# Binder design review: a putative bacterial metal-dependent hydrolase

The target is a putative metal-dependent hydrolase from bacteria.

Target sequence: MPTMDERKQMIQKIKDLPVKLEAVLKGLNDQQLDTPYRHGGWTVRQVVHHLADSHMNAFLRFKFMVMEDFPKIKTYDQDTWATSTEYALPLEPSLTLLRGLHVRWAAMLESVSEHDWETRKADHPENGIVTMDRMLQIYSGHGEKHCGHIKGLRDTMNW

Starting minibinder sequence: VSEDIERQVRRMIEDVVARAMDQFAAADPPEEEEADVFLRLRGEAYDELRAQMLALLADAGVPPNLEFVQDGLEDLLDAMFRAQRRYRERRR

This is the structural model for those sequences.
Amino acid sequence: MPTMDERKQMIQKIKDLPVKLEAVLKGLNDQQLDTPYRHGGWTVRQVVHHLADSHMNAFLRFKFMVMEDFPKIKTYDQDTWATSTEYALPLEPSLTLLRGLHVRWAAMLESVSEHDWETRKADHPENGIVTMDRMLQIYSGHGEKHCGHIKGLRDTMNW
Amino acid sequence: VSEDIERQVRRMIEDVVARAMDQFAAADPPEEEEADVFLRLRGEAYDELRAQMLALLADAGVPPNLEFVQDGLEDLLDAMFRAQRRYRERRR
Repeated sequence: MPTMDERKQMIQKIKDLPVKLEAVLKGLNDQQLDTPYRHGGWTVRQVVHHLADSHMNAFLRFKFMVMEDFPKIKTYDQDTWATSTEYALPLEPSLTLLRGLHVRWAAMLESVSEHDWETRKADHPENGIVTMDRMLQIYSGHGEKHCGHIKGLRDTMNW
Repeated sequence: VSEDIERQVRRMIEDVVARAMDQFAAADPPEEEEADVFLRLRGEAYDELRAQMLALLADAGVPPNLEFVQDGLEDLLDAMFRAQRRYRERRR
């Protein structure tokens, strides 16, 4: 099990994500935002809107785990969601959402007691029983992984 | 998902990346075409791994696990970006 200090470090990564995301996006124009980082894949614009959707879902997953007894996790098809009309929007609505969401998300996670970290669980339809520590491990890295993909595209294109 | 399946996926990722980088080296594109070739080979690698992972889960009698497949594909992308960087550093 991670220590409370290790949990705090992972929560800090969640707290810092919007700043890191905006740094890797700095200076990109619309043509660059509409460039996929692999042929047939998502554009940078789609990745940003995906982060908003994914982290809204993650916030609620944690909230249910803390506030309810053994909740069922609702999964979704991220590729289907990425076809939704709002994924064509400018970045700012999702960036604004992420800024507020990550403040609230970090505050909620910082308030979780050590007992709750050790005991709260959910039923994931694909993965079975999941712990709050496993969820924290996944989501503390998720945004940074996508920042890495955006940075990788910038490197690929020499931007 | 079992540790054996996870180990097989890691090996699949290594093999897919190696094949893609061999194809890049064989193509030896001029500088102004490098980015397009990377994007194409990255997309082909992505599709190849997805098919292999779905086949692996099916052969093992494991129900489809969308998040496990997505995690493997994200790991592939990370490995492809690292391989691109190493290739360029060696040639520069």

All structures and binding outcomes here come from a structure prediction model, and none is measured in an assay.

## The third helix and its neighbors

The first variant puts F81L into the binder's third helix, and predicted affinity falls sharply from the starting design. Phe81 lies against target Tyr37, His149 and Gly152, whereas leucine keeps only Gly152. The smaller side chain probably covers too little of this patch, so the starting design remains the current lead.

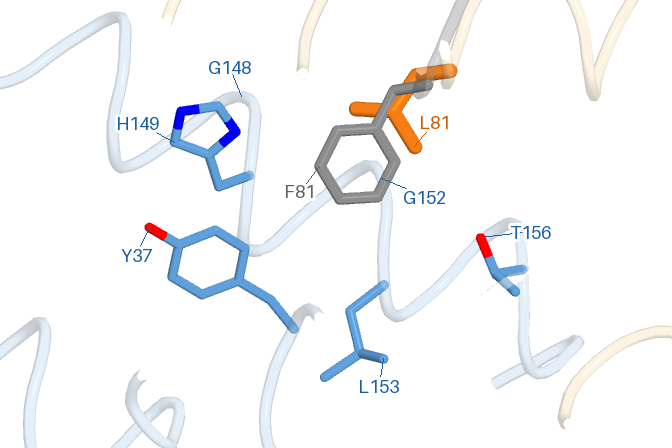
F81L near target Tyr37, His149 and Gly152, with the old side chain in gray, the new one in orange and target residues in blue. Each close-up shows one of several predicted models, with close polar atoms joined by dashes; only those that persist from model to model count as bonds in the text.

Q70N, earlier in the same helix, is predicted to strengthen binding. Both amides rest against target Gln78, but binder Glu74 now gains a backbone hydrogen bond with target His149. The shorter side chain may let the helix settle better. This variant becomes the current lead.

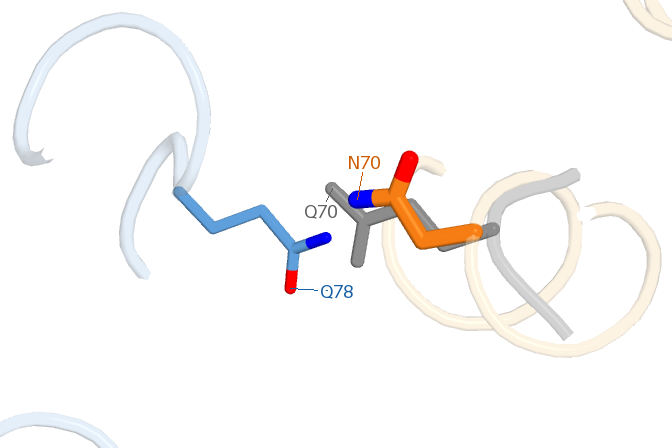
Q70N beside target Gln78.

Together, D36K in the second helix and E74D in the third are predicted to be neutral. Lys36 gives up the hydrogen bond from Asp36 to target His39. The shorter Asp74 loses the bond to target His146 but stays against His149. These lost bonds appear dispensable, and the current lead stands.

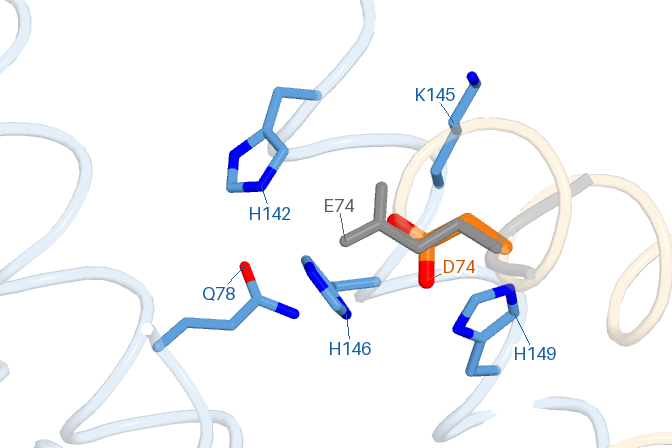
E74D near target Lys145, His146 and His149.

With L66R, at the start of the third helix, computed binding is essentially unchanged. Leu66 has a backbone hydrogen bond to target Glu126. Arginine keeps it and adds a salt bridge to that residue, a hydrogen bond to target Thr75 and contact with target Asp77. The charge suits these acidic neighbors, but the cost of shedding water may cancel the benefit. The mutation is not kept.

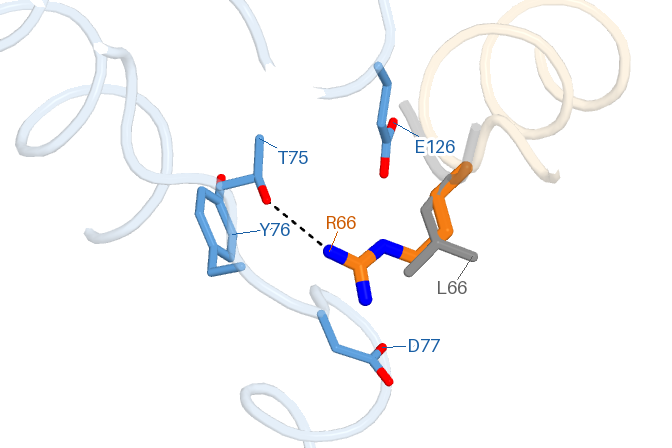
L66R among target Thr75, Asp77 and Glu126.

F81I also leaves predicted affinity about level and is set aside. Isoleucine loses the ring's contact with target Tyr37 but holds both His149 and Gly152. Leucine, tested on the starting design, loses His149 as well, which suggests that covering this histidine matters more than being aromatic.

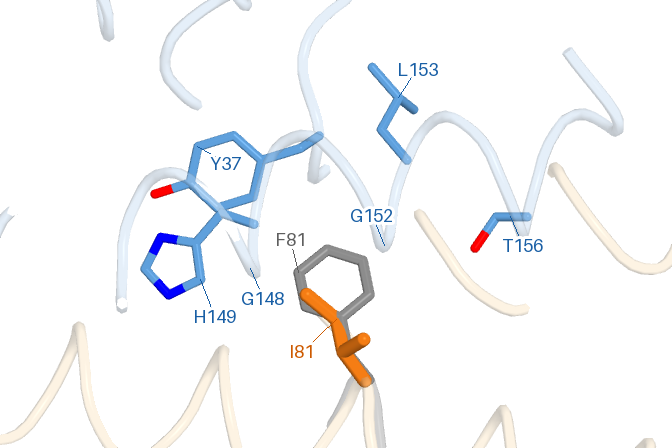
F81I near target Tyr37, His149 and Gly152.

## Contacts around the target's Tyr37 to His39 loop

Pairing R42A in the second helix with D78T in the third gives a predicted gain. Arg42 hydrogen-bonds to target Thr156 and the backbone of Tyr37, while alanine only grazes target Arg38. Thr78 keeps the bond from Asp78 to target His149 and adds a backbone one. Removing a positive charge beside Arg38 could help, as could the closer hold on His149, but the effects cannot be separated. Both mutations enter the current lead.

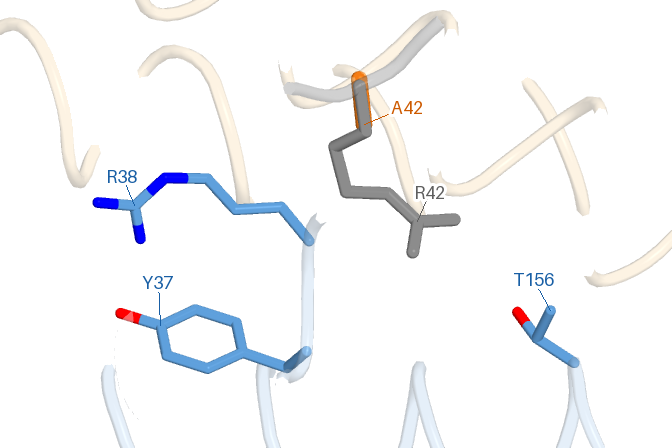
R42A near target Tyr37, Arg38 and Thr156.

L39A in the second helix, combined with E67K in the third, is predicted to be strongly deleterious. The model cannot place this variant reliably, so only the old contacts offer clues. Binder Leu39 spans target Arg38, His39, Leu153 and Thr156. Glu67 forms a salt bridge with target Arg61 and hydrogen-bonds to His124. Lost bulk or reversed charge could each be responsible, and neither mutation is kept.

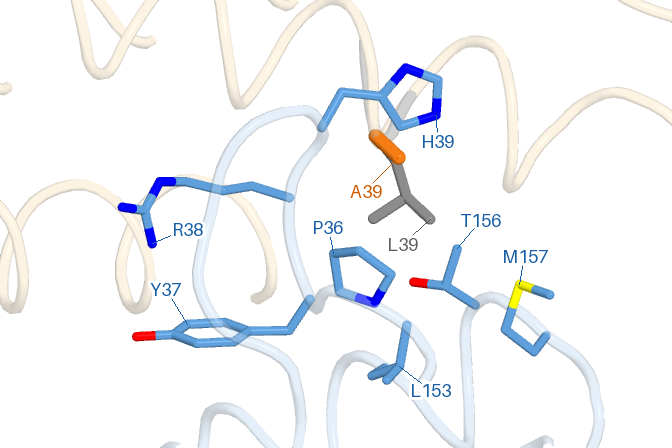
L39A, overlaid on the earlier design's pose, near target Arg38, His39, Leu153 and Thr156.

Computed binding goes down with L39V alone. Valine preserves the contact with target Arg38 and the backbone-to-backbone hydrogen bond with target His39, but no longer reaches Leu153 or Thr156. The position seems to need enough length to bridge the target's loop and helix, so leucine stays.

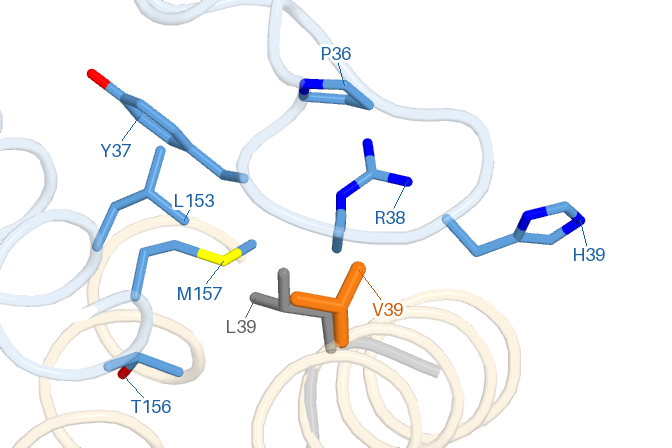
L39V among target Arg38, His39, Leu153 and Thr156.

## Polar contacts along the third helix

A large predicted loss follows E67R with R88Q. Arg67 merely brushes target His124, Glu126, Asn127 and Ile138, and the salt bridge to Arg61 is gone. At the helix's far end, Gln88 makes no lasting contact, whereas Arg88 hydrogen-bonds to target Asn158 and the backbone of Asp155. Both ends lose their attachments, so either could explain the result. The current lead is unchanged.

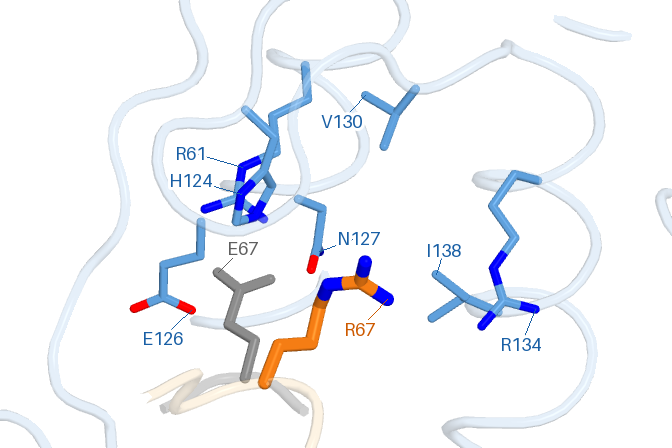
E67R near target Arg61, His124, Glu126 and Asn127.

For E74Q with R88G, predicted affinity falls steeply, and no dependable bound structure emerges. In the current lead, Glu74 sits against target Lys145, His146 and His149, and glutamine removes its negative charge. Glycine removes the Arg88 side chain and may loosen the helix. The tolerance of Asp74 fits a need for charge there, but neither mutation is isolated. Both are dropped.

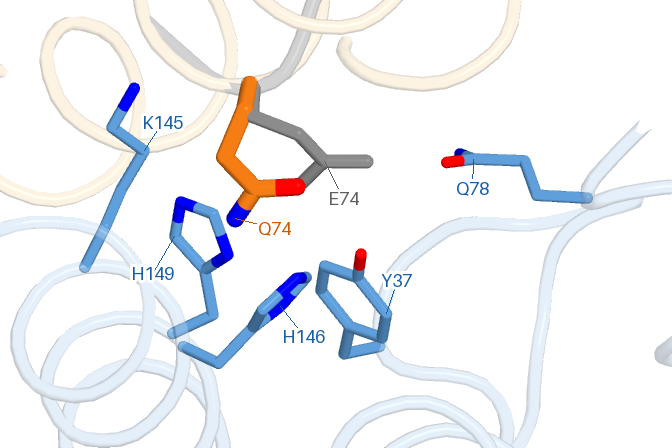
E74Q, overlaid on the earlier design's pose, near target Lys145, His146 and His149.

E67S with N70F is predicted to weaken binding. Ser67 hydrogen-bonds to target Glu126 and Asn127 but gives up Arg61 and His124. Phe70 keeps the contact with target Gln78 and extends to Asp79. These additions apparently do not make up for the lost salt bridge, though the phenylalanine could carry its own cost. The pair is not adopted.

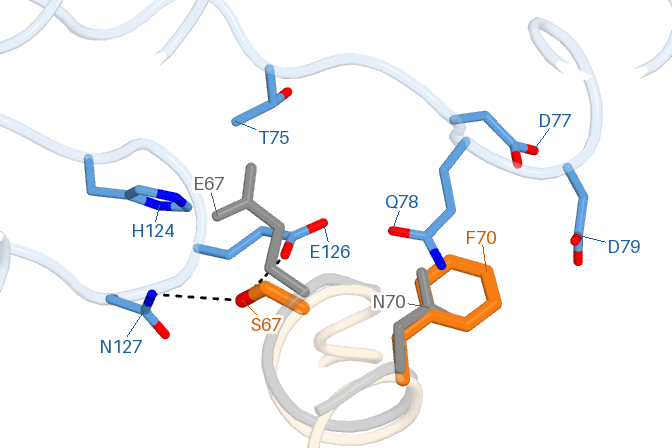
E67S and N70F near target Gln78, Asp79, His124, Glu126 and Asn127.

## Around target Arg38 and Glu126

Computed binding goes up when L77D and Q84M are made together in the third helix. Like the leucine, binder Asp77 lies against target Tyr37, Arg38 and His149, but it adds a hydrogen bond to Tyr37 and a salt bridge with Arg38. Met84 loses the glutamine's hydrogen bond to target Thr156 and hardly meets it, while binder Arg88 gains contact there. The new charge pair is a plausible cause, although it is not tested alone. This variant becomes the current lead.

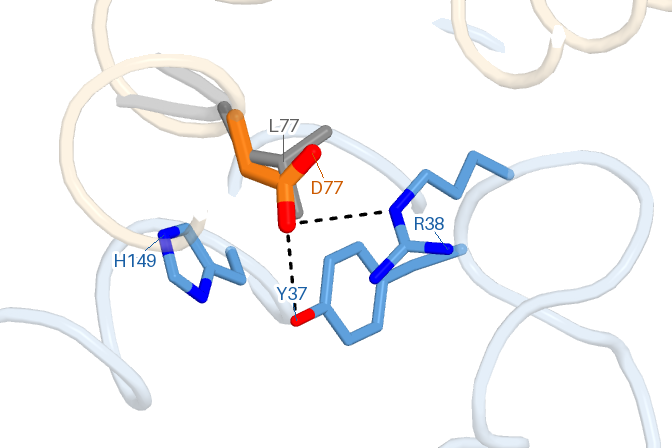
L77D beside target Tyr37, Arg38 and His149.

G43R in the second helix plus E67H brings a predicted loss. Gly43 only skims the target, while arginine rests on target His39 and hydrogen-bonds to its backbone. His67 retains just the backbone bond to target Glu126, losing Arg61 and His124. Removing Glu67 again accompanies weaker predicted binding, though Arg43 may also disturb the loop, since binder Leu39 and Asp77 lose packing against target Arg38. Neither mutation is retained.

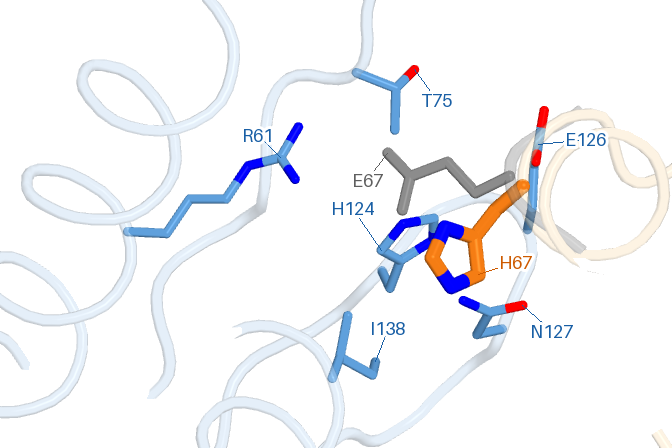
E67H near target Arg61, His124 and Glu126.

Y46E in the second helix with T78R in the third is predicted to weaken binding greatly, leaving the binder without a reliable placement. In the current lead, Tyr46 leans on target Arg38 and Thr78 hydrogen-bonds to target His149. Glutamate might complement Arg38 but sacrifices the ring, and a bulky arginine may not fit beside His149. The cause is unresolved, and the pair is discarded.

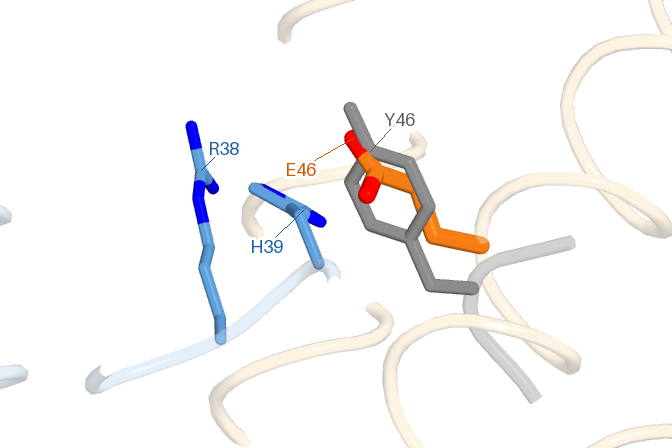
Y46E beside target Arg38 and His39.

L66Q with N70Y makes little difference to computed binding. Gln66 keeps the leucine's contacts and adds a hydrogen bond to the backbone of target Tyr76. Tyr70 stays against target Gln78 and hydrogen-bonds to target Asp77 and Asp79. Losses may offset these gains: binder Asp71 drops its salt bridge with target Lys145, and Glu74 its bond to His146. The current lead stays, and the tolerated ring hints that E67S was the costlier partner of N70F.

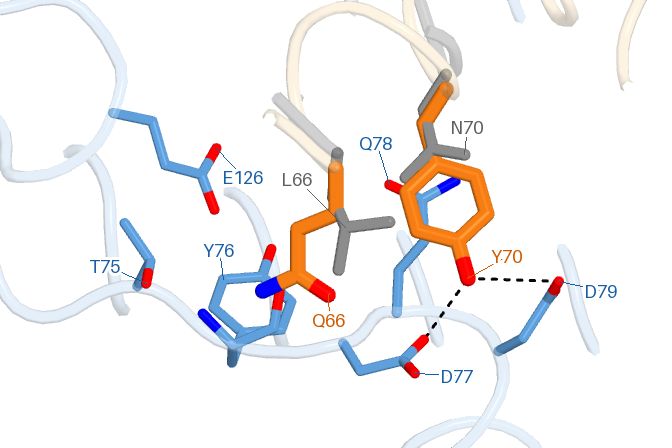
L66Q and N70Y near target Tyr76, Asp77, Gln78, Asp79 and Glu126.

L39H is predicted to be neutral and is not carried forward. The histidine keeps the contact with target Arg38 and the backbone bond to target His39. It trades Leu153 for contact with Met157 and a hydrogen bond to Thr156. Unlike valine, it still reaches the target's helix, suggesting that reach matters more than hydrophobicity.

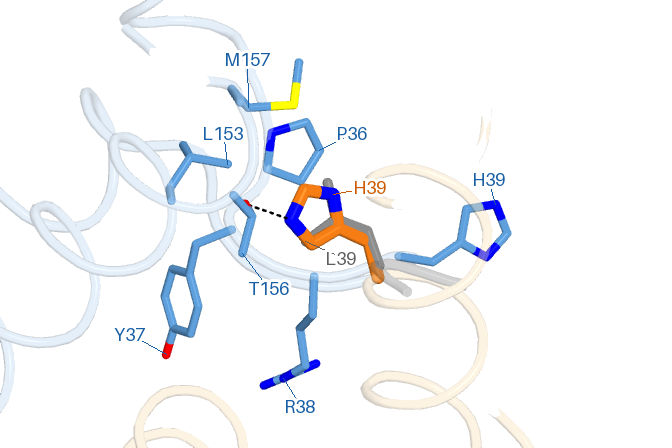
L39H among target Arg38, His39, Leu153, Thr156 and Met157.

## What the target wants from a binder

The best design carries R42A, Q70N, L77D, D78T and Q84M. Its predicted binding is far stronger than the starting design's, and its interface is modelled with confidence.

Final sequence: VSEDIERQVRRMIEDVVARAMDQFAAADPPEEEEADVFLRLAGEAYDELRAQMLALLADAGVPPNLEFVNDGLEDLDTAMFRAMRRYRERRR

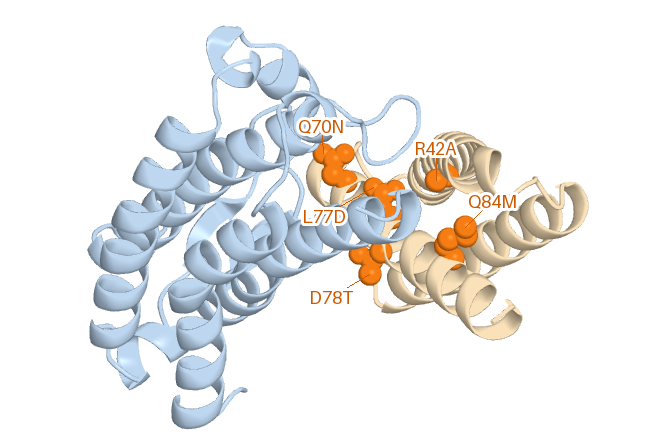
The final complex, with the target in pale blue, the binder in pale orange and side chains that differ from the start as orange spheres.

The predictions favor acidic binder residues facing the target's basic ones: Glu67 at Arg61, Asp77 at Arg38, and Asp71, Glu74 and Asp75 around Lys145. Every variant replacing Glu67 lowers predicted affinity, although each also carries another mutation.

They also favor side chains that span the target's surface. Binder position 39 needs leucine or histidine to reach from the Arg38 loop to the helix bearing Thr156. Position 81 needs phenylalanine or isoleucine to cover target His149 and Gly152. Compact polar residues suit positions 70 and 78, though the evidence for Thr78 comes only from paired mutations. On similarly indirect evidence, Tyr46 and Arg88 are worth keeping.

The predictions argue against shortening position 39, placing leucine at 81 and removing the charge at 67, and more tentatively against neutralizing 74 or enlarging 78. Extra polar contacts from positions 66 and 70 bring no predicted gain in themselves.